What makes a better minibinder for a putative quinol monooxygenase

The target is a putative quinol monooxygenase from Vitreimonas.

Target sequence: MVWEVLREPHPSKSAHSAAVCLVVRAEARNGAEERVGKLLREFAYQVRNDELGCDSYVVTRLMGADGHFAAHARFVDFTAFRAHGETEHLESLLDRLTPLLASPFSMEIYFEL

Starting binder sequence: MKKKYVTLDIKNKGVYNKGGDLSYAKLRVDSSYNDPNARFNKKAVEAMFDEIEKQIEEMEELVEEYEEEDEDGEIILELEKKLEVEVD

This is the structural model for those sequences.
Amino acid sequence: MVWEVLREPHPSKSAHSAAVCLVVRAEARNGAEERVGKLLREFAYQVRNDELGCDSYVVTRLMGADGHFAAHARFVDFTAFRAHGETEHLESLLDRLTPLLASPFSMEIYFEL
Amino acid sequence: MKKKYVTLDIKNKGVYNKGGDLSYAKLRVDSSYNDPNARFNKKAVEAMFDEIEKQIEEMEELVEEYEEEDEDGEIILELEKKLEVEVD
């Protein structure tokens, strides 16, 4: 077995140094689709403008399904991602968004290779 | 009186090749509530991040263990934890 072919030898794309990519999916309750979309767009603007560790934050709507949204984000590292979780604007979003969702959100978190 | 909870199901999967290089990694968080009026609050966010960090650290330790054992082929590592967090 060869551990170090042509790459950095540390363990090493460690979570603390690798960029973090995030996909969050949310489904709006029937009749709340436009409100959820607006809240998510405003939130994305806040994240992009207020968080220096955010490289991108893009809100999308599933084609053909007005109530299904996804946010696609990249943070420079896990420290930036954790800081995002501690922001007041995230707390405010969760308070406003939760009553409008048909189901709890899910998220997938990836380390950039 | 019924307490409100958020359940966080946190799964971490990593696939590593022969050189110990990561070929696939995903950490997934699924949430559920025991009450339609439960809210995902700051306490639940903090608990989620603490567990995510613990799983990342544990995964790194497991990969290091496999590298020391000189194993061939792909290595698939999976961790899962369910947390229950009392919320407002």
């Amino acid at each position: 077995m060869v551990w170090e072919v042509l790459r950095e030898p540390h363990p090493s794309k460690s979570a603390h140094s690798a960029a973090v990519c995030l996909v969050v999916r949310a489904e709006a309750r029937n009749g709340a689709e436009e409100r959820v979309g607006k809240l998510l767009r405003e939130f994305a603007y806040q994240v992009r403008n207020d968080e220096l560790g955010c490289d991108s934050y893009v809100v999308t709507r599933l084609m053909g399904a007005d109530g299904h949204f996804a946010a696609h984000a990249r943070f420079v590292d896990f420290t930036a991602f954790r800081a995002h979780g501690e922001t007041e604007h995230l707390e405010s979003l969760l308070d406003r968004l939760t009553p409008l969702l048909a189901s709890p959100f899910s998220m997938e978190i990836y380390f950039e290779l | 009186m019924k307490k409100k909870y958020v359940t966080l199901d946190i799964k971490n999967k990593g696939v590593y090749n022969k050189g110990g290089d990561l070929s696939y990694a995903k950490l997934r968080v699924d949430s559920s509530y025991n009450d339609p009026n439960a809210r995902f609050n700051k306490k639940a966010v903090e608990a989620m991040f603490d567990e995510i960090e613990k799983q990342i650290e544990e995964m790194e330790e497991l990969v290091e263990e496999y590298e020391e054992e000189d194993e061939d082929g792909e290595i698939i590592l999976e961790l899962e934890k369910k947390l229950e967090v009392e919320v407002d």

All structures and binding effects described here are computed predictions, and none has been measured.

Trial 1. Binder M48, in the first helix, rests against target M107, while loop residues G20 and E71 make no lasting contact. What do G20Y, M48W and E71Y do to the starting design, the first reference? Result: A predicted loss, with no reliable placement on the target. Tryptophan may be too bulky beside M107, though either tyrosine could be responsible.

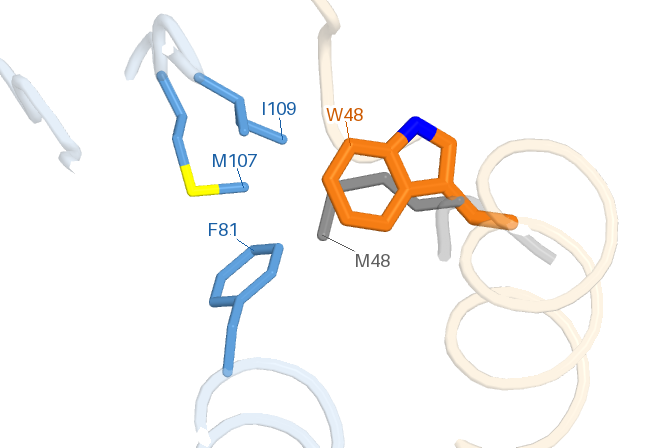
M48W near target F81, M107 and I109, with the old side chain gray, the new one orange and target residues blue. Only one of the repeated predictions is pictured each time, with dashes for its possible hydrogen bonds; the discussion ignores those that don't recur across predictions.

Trial 2. Binder D30 grazes target S106, D50 forms a salt bridge with target R82, and I56 contacts target A15, F78 and F111. How do D30W, D50Y and I56Y fare? Result: The set is predicted to impair binding, and its position is uncertain. Crowding and the missing charge at 50 are both plausible causes.

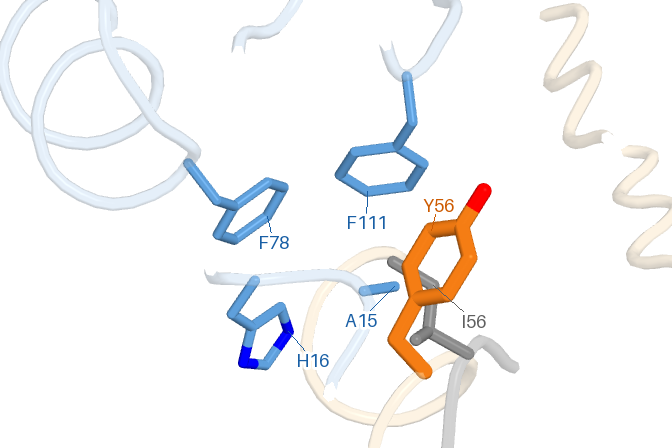
I56Y near target A15, H16, F78 and F111.

Trial 3. Binder K26, on the second strand, touches target Y110 and pairs with E108. Helix residue F49 contacts target F81, R82 and G85, and I56 sits by target F78. What follows from K26M, F49L and I56M? Result: Predicted binding is essentially unchanged. The binder shifts and loses the E108 salt bridge, but L49 keeps its partners and M56 trades target A15 for H16. These nonpolar replacements seem tolerated.

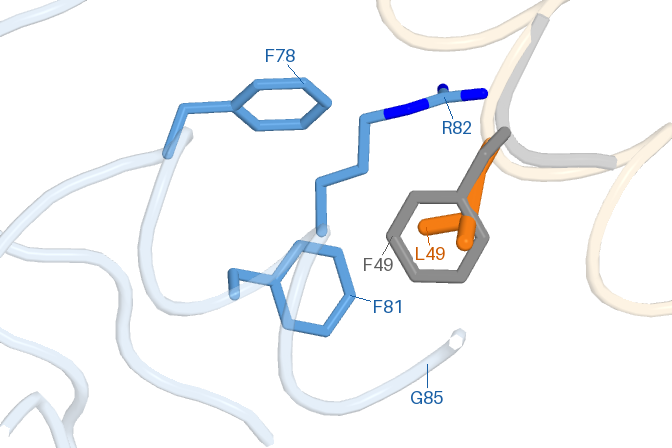
F49L near target F78, F81, R82 and G85.

Trial 4. Binder K26 meets target E108 and Y110, while helix residue E68 has no steady partner. What about K26A with E68A? Result: No predicted change. In a shifted pose, A26 touches only Y110, again suggesting that this salt bridge is dispensable.

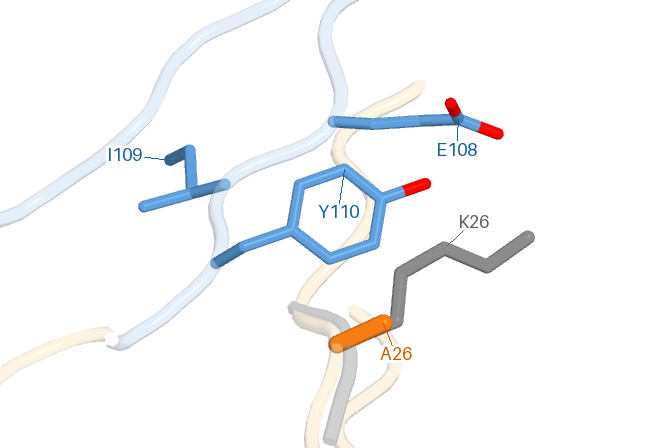
K26A near target E108, I109 and Y110.

Trial 5. Binder L27 lies against target I109, and their backbones share a hydrogen bond. What does L27A do? Result: Predicted binding holds level. The pose moves, but alanine keeps both interactions, and binder R39 reaches target T98. Backbone pairing probably matters more than leucine's bulk.

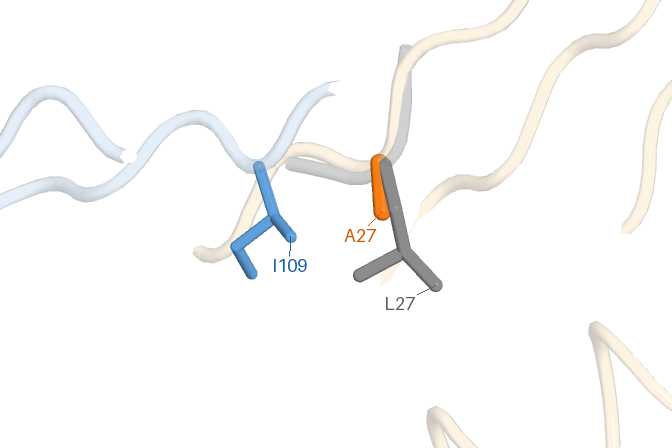
L27A near target I109.

Trial 6. Binder G19 is a loop residue without a steady partner, and L27 pairs with target I109. How do G19D and L27I compare? Result: A predicted gain, making this the reference. I27 keeps the pairing, D19 finds no partner, and binder E53 adds packing against target R82. Isoleucine's branched shape suits strands and may help, but its effect is not isolated.

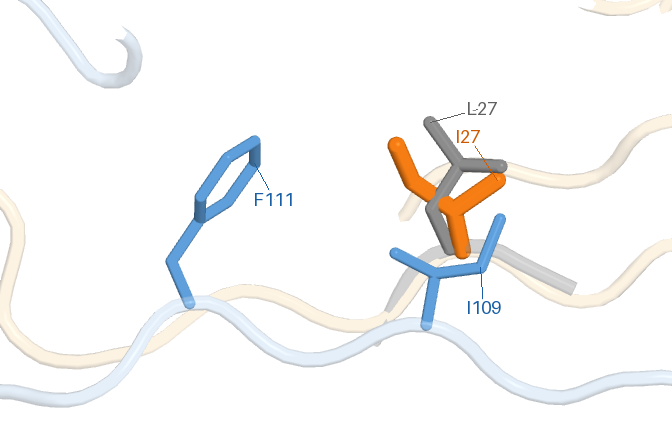
L27I near target I109 and F111.

Trial 7. Binder helix residue V45 rests on target G85. What happens with V45T? Result: This mutation is predicted to impair binding. Threonine still touches G85. Binder F49 regains a backbone hydrogen bond to target R82 but leaves F78, and E53 loses its packing on R82. A hydroxyl probably suits this close fit less well than a methyl.

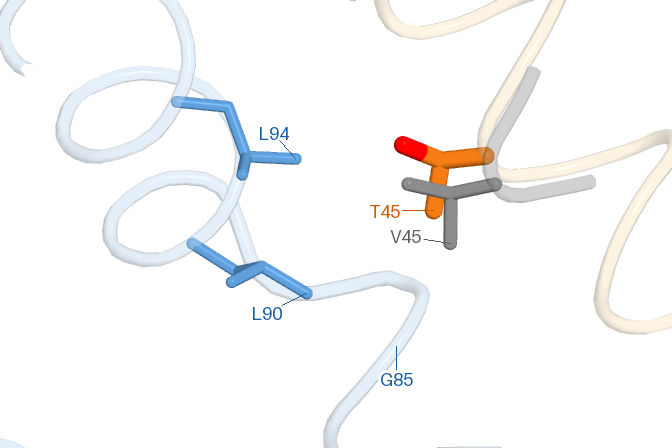
V45T near target G85, L90 and L94.

Trial 8. Binder I27 pairs with target I109, S31 hydrogen-bonds to the backbone of target F105, and loop residue F40 touches target L94. What do I27K, S31E and F40Q bring? Result: A large predicted loss, without a dependable bound arrangement. Placing charged and polar groups against a mostly hydrophobic surface is a likely cause.

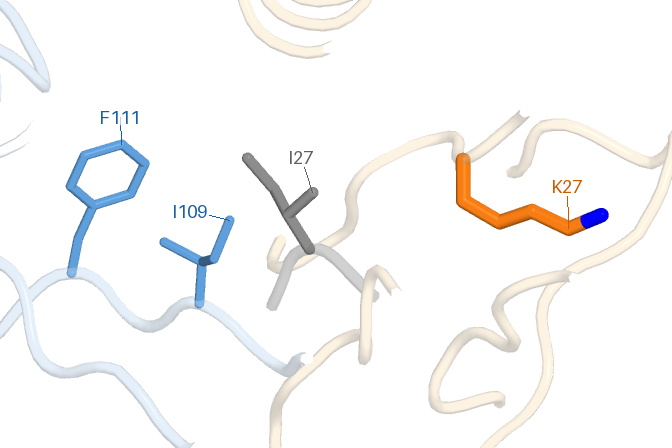
I27K near target I109 and F111, with the variant overlaid on the earlier design's pose.

Trial 9. Binder loop residue L22 brushes target L113, F40 touches target L94, and E53 contacts target F78 and salt-bridges to R82. How do L22Y, F40M and E53T fare? Result: Together they give a predicted loss. Y22 contacts target F111 and L113 and hydrogen-bonds to the E112 backbone. M40 moves to target F105, and T53 replaces the salt bridge with a hydrogen bond. The changes at 40 and 53 may outweigh the added contacts.

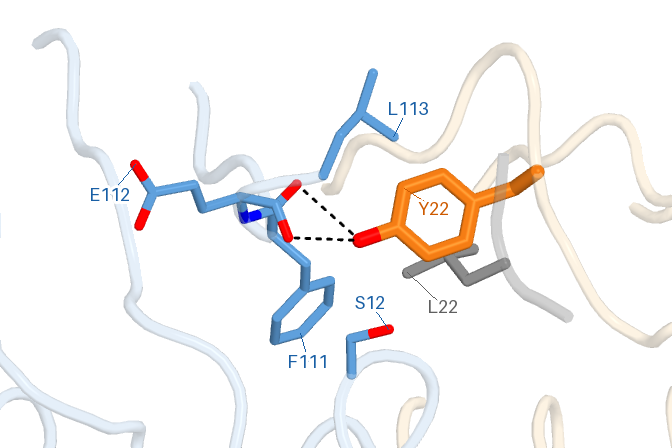
L22Y near target S12, F111, E112 and L113, with the old binder overlaid on the new pose.

Trial 10. Binder helix residue E46 only skims target R82, while E53 pairs with that arginine and touches target F78. What comes of E46V and E53Y? Result: They are predicted to impair binding, leaving the placement unclear. Removing both acids near R82, or crowding position 53, could explain it.

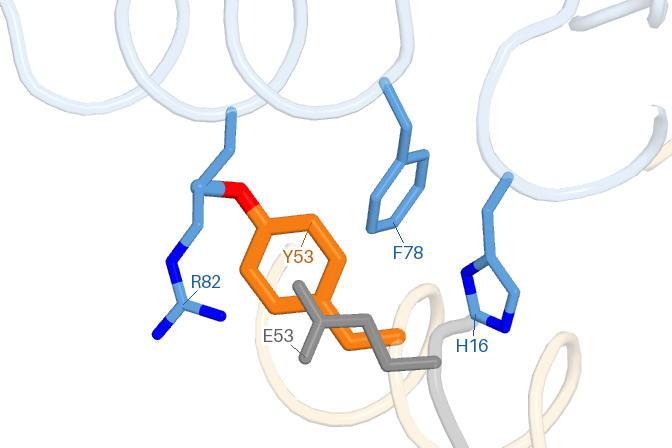
E53Y near target H16, F78 and R82.

Trial 11. Binder G14, on the first strand, has no steady contact. A25 touches target F111, and R28 salt-bridges to target E108 while lying near positive target R25. What about G14A, A25G and R28E? Result: They are predicted to improve binding and are carried forward. The pose shifts and G25 forms a backbone hydrogen bond with F111, while A14 remains unengaged. Longer strand pairing and relief of repulsion from target R25 may offset E28's unfavorable closeness to E108.

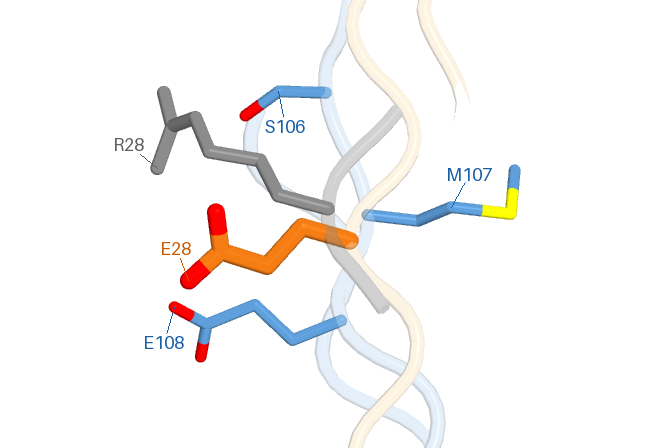
R28E near target S106, M107 and E108.

Trial 12. Binder S31 hydrogen-bonds to the backbone of target F105. What does S31Q do? Result: A predicted gain, and the reference is updated. Glutamine keeps the bond and also lies against target P104 and F105, so its extra reach probably helps. As the pose adjusts, binder F40 gains target M107 and binder K42 leaves target E91.

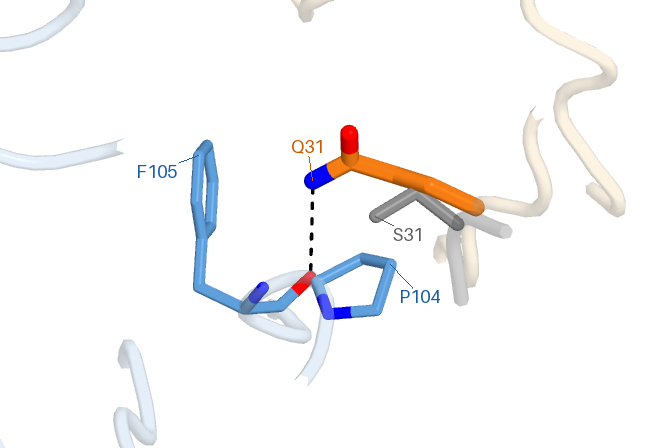
S31Q near target P104 and F105.

Trial 13. Binder L22 now contacts target F111, Y24 grazes target L113, and E46 skims target R82. How do L22Y, Y24G and E46K fare? Result: The trio is predicted to improve binding and becomes the reference. Y22 spans F111 and L113, while G24 and K46 remain marginal. Broader ring packing may help, although L22Y also appears in the loss of trial 9 and is never tested alone.

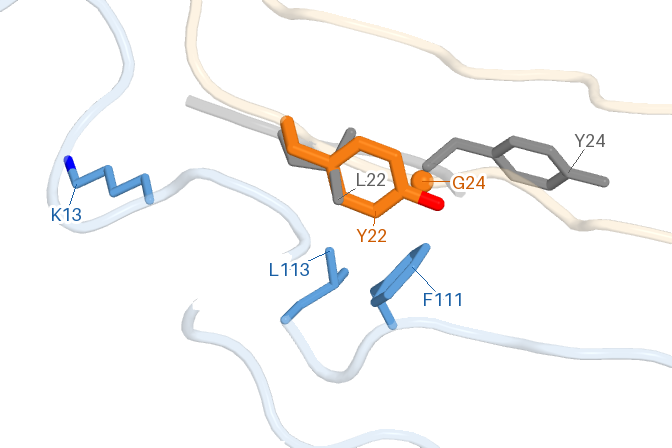
L22Y and Y24G near target K13, F111 and L113.

Trial 14. Binder F49 covers target F78, F81, R82 and G85, and E53 meets F78 and pairs with R82. What follows from F49V and E53H? Result: Predicted binding stays about the same. V49 retains F78 and R82, and H53 touches F78 and hydrogen-bonds to R82. The shifted pose brings binder K42 to target E91 and V45 to target L90, perhaps compensating.

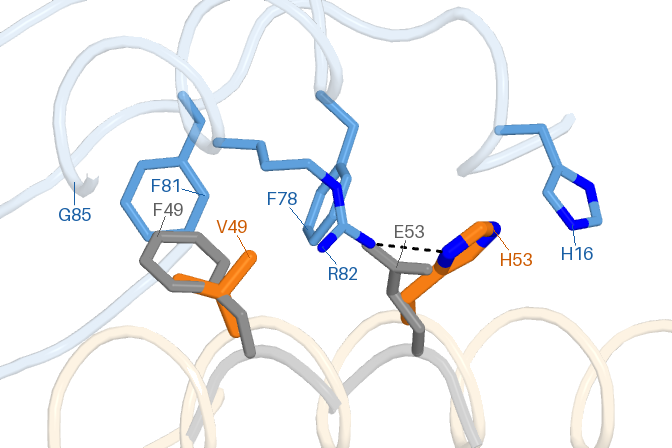
F49V and E53H near target H16, F78, F81, R82 and G85.

Trial 15. Binder I27 contacts target I109 and F111, while F49 and E53 both meet target F78 and R82. What do I27M, F49L and E53I do? Result: A predicted loss. M27 keeps only its backbone bond, L49 leaves F78, and I53 touches R82 without a polar partner for it. The pose shifts, and binder V29 and F40 lose target M107. Looser packing along the strand may contribute.

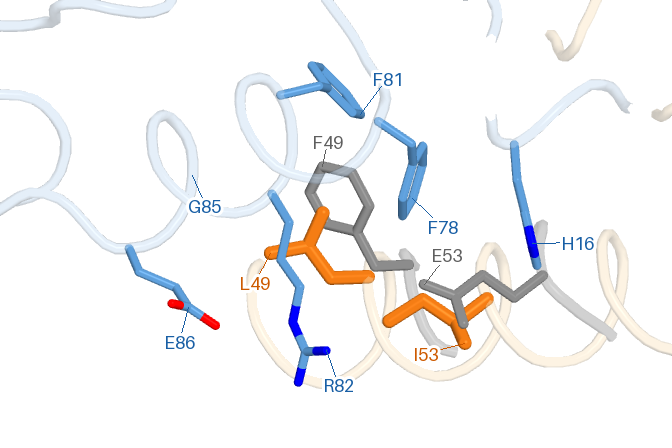
F49L and E53I near target H16, F78, F81, R82, G85 and E86.

Trial 16. Binder strand residue V29 pairs with target M107, D50 salt-bridges to target R82, and helix residue I52 touches target F78. How about V29A, D50N and I52P? Result: The predicted loss is large. A29 keeps its contacts and P52 adds target I109, but N50 loses the salt bridge and binder F40 leaves target F105 and M107. Proline lacks a backbone NH and may distort the helix.

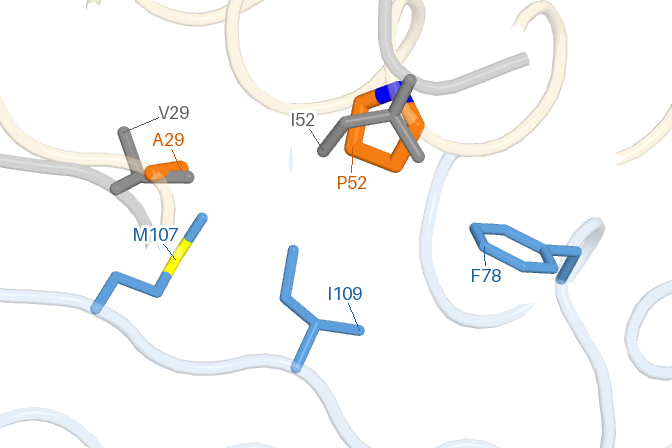
V29A and I52P near target F78, M107 and I109.

Trial 17. Binder E28 lies near like-charged target E108, helix residue K42 brushes target E91, and E67 has no steady partner. What do E28W, K42F and E67K bring? Result: They are predicted to impair binding. W28 rests on E108 and F42 spreads over target G85, E86, L90 and E91, while K67 stays unengaged. However, binder V29 and F40 lose target M107, and K46 approaches like-charged target R82. The rings may disturb the existing fit.

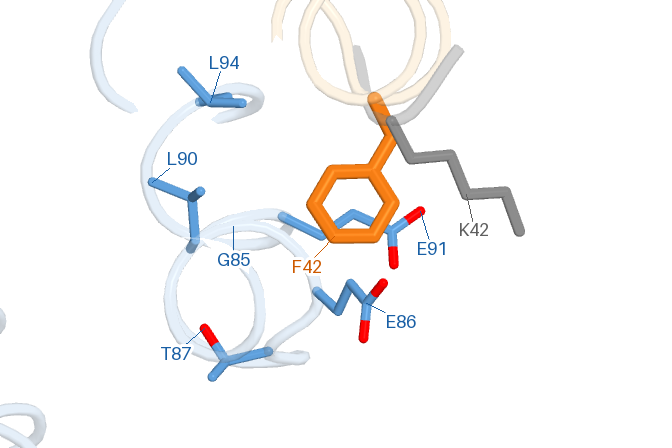
K42F near target G85, E86, T87, L90, E91 and L94.

Trial 18. Binder loop residue N17 has no steady target contact. What does N17D do? Result: No predicted change, so the reference stands. D17 also finds no partner, which probably explains the indifference, although binder R39 loses target T98.

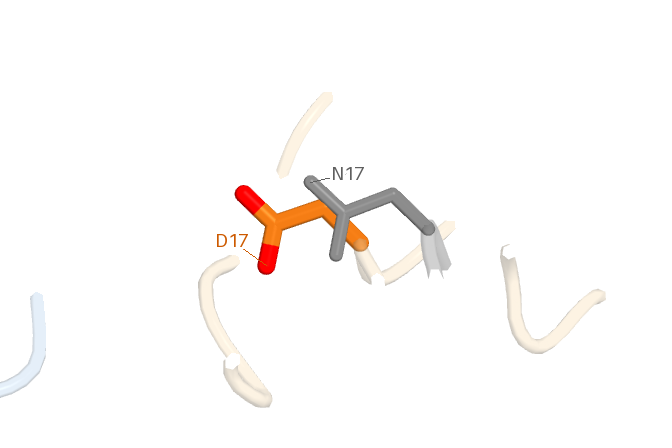
N17D, with no target residue close enough to be drawn.

The best design overall comes from trial 13 and carries G14A, G19D, L22Y, Y24G, A25G, L27I, R28E, S31Q and E46K. It shows a large predicted gain over the start, with a confidently modelled interface.

Final binder sequence: MKKKYVTLDIKNKAVYNKDGDYSGGKIEVDQSYNDPNARFNKKAVKAMFDEIEKQIEEMEELVEEYEEEDEDGEIILELEKKLEVEVD

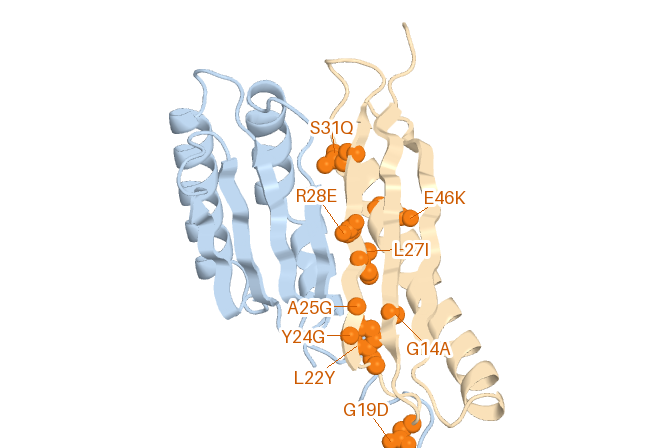
The final complex, with the target pale blue, the binder pale orange and side chains that differ from the start as orange spheres.

The predictions favor a binder strand that pairs its backbone with target M107 and I109, using branched nonpolar residues at binder positions 27 and 29. Glutamine at 31, against target P104 and F105, is the only gain traced to a single mutation. Glycine at 25 and tyrosine at 22, near target F111 and L113, belong to favorable combinations.

Alongside the strand, the predictions favor hydrophobic binder residues at 40, 45, 48, 49, 52 and 56, covering target F78, F81, G85, L94 and M107, with some latitude at 49 and 56. Acids at binder 50 and 53 complement target R82, although histidine at 53 is tolerated alongside V49. Salt bridges to target E108 appear optional.

The predictions disfavor threonine at binder 45. With less certainty, because the mutations come in groups, they also disfavor polar replacements at 27 and 40, larger rings at 48, 53 and 56, proline within the helix, and added bulk that costs contact with target M107.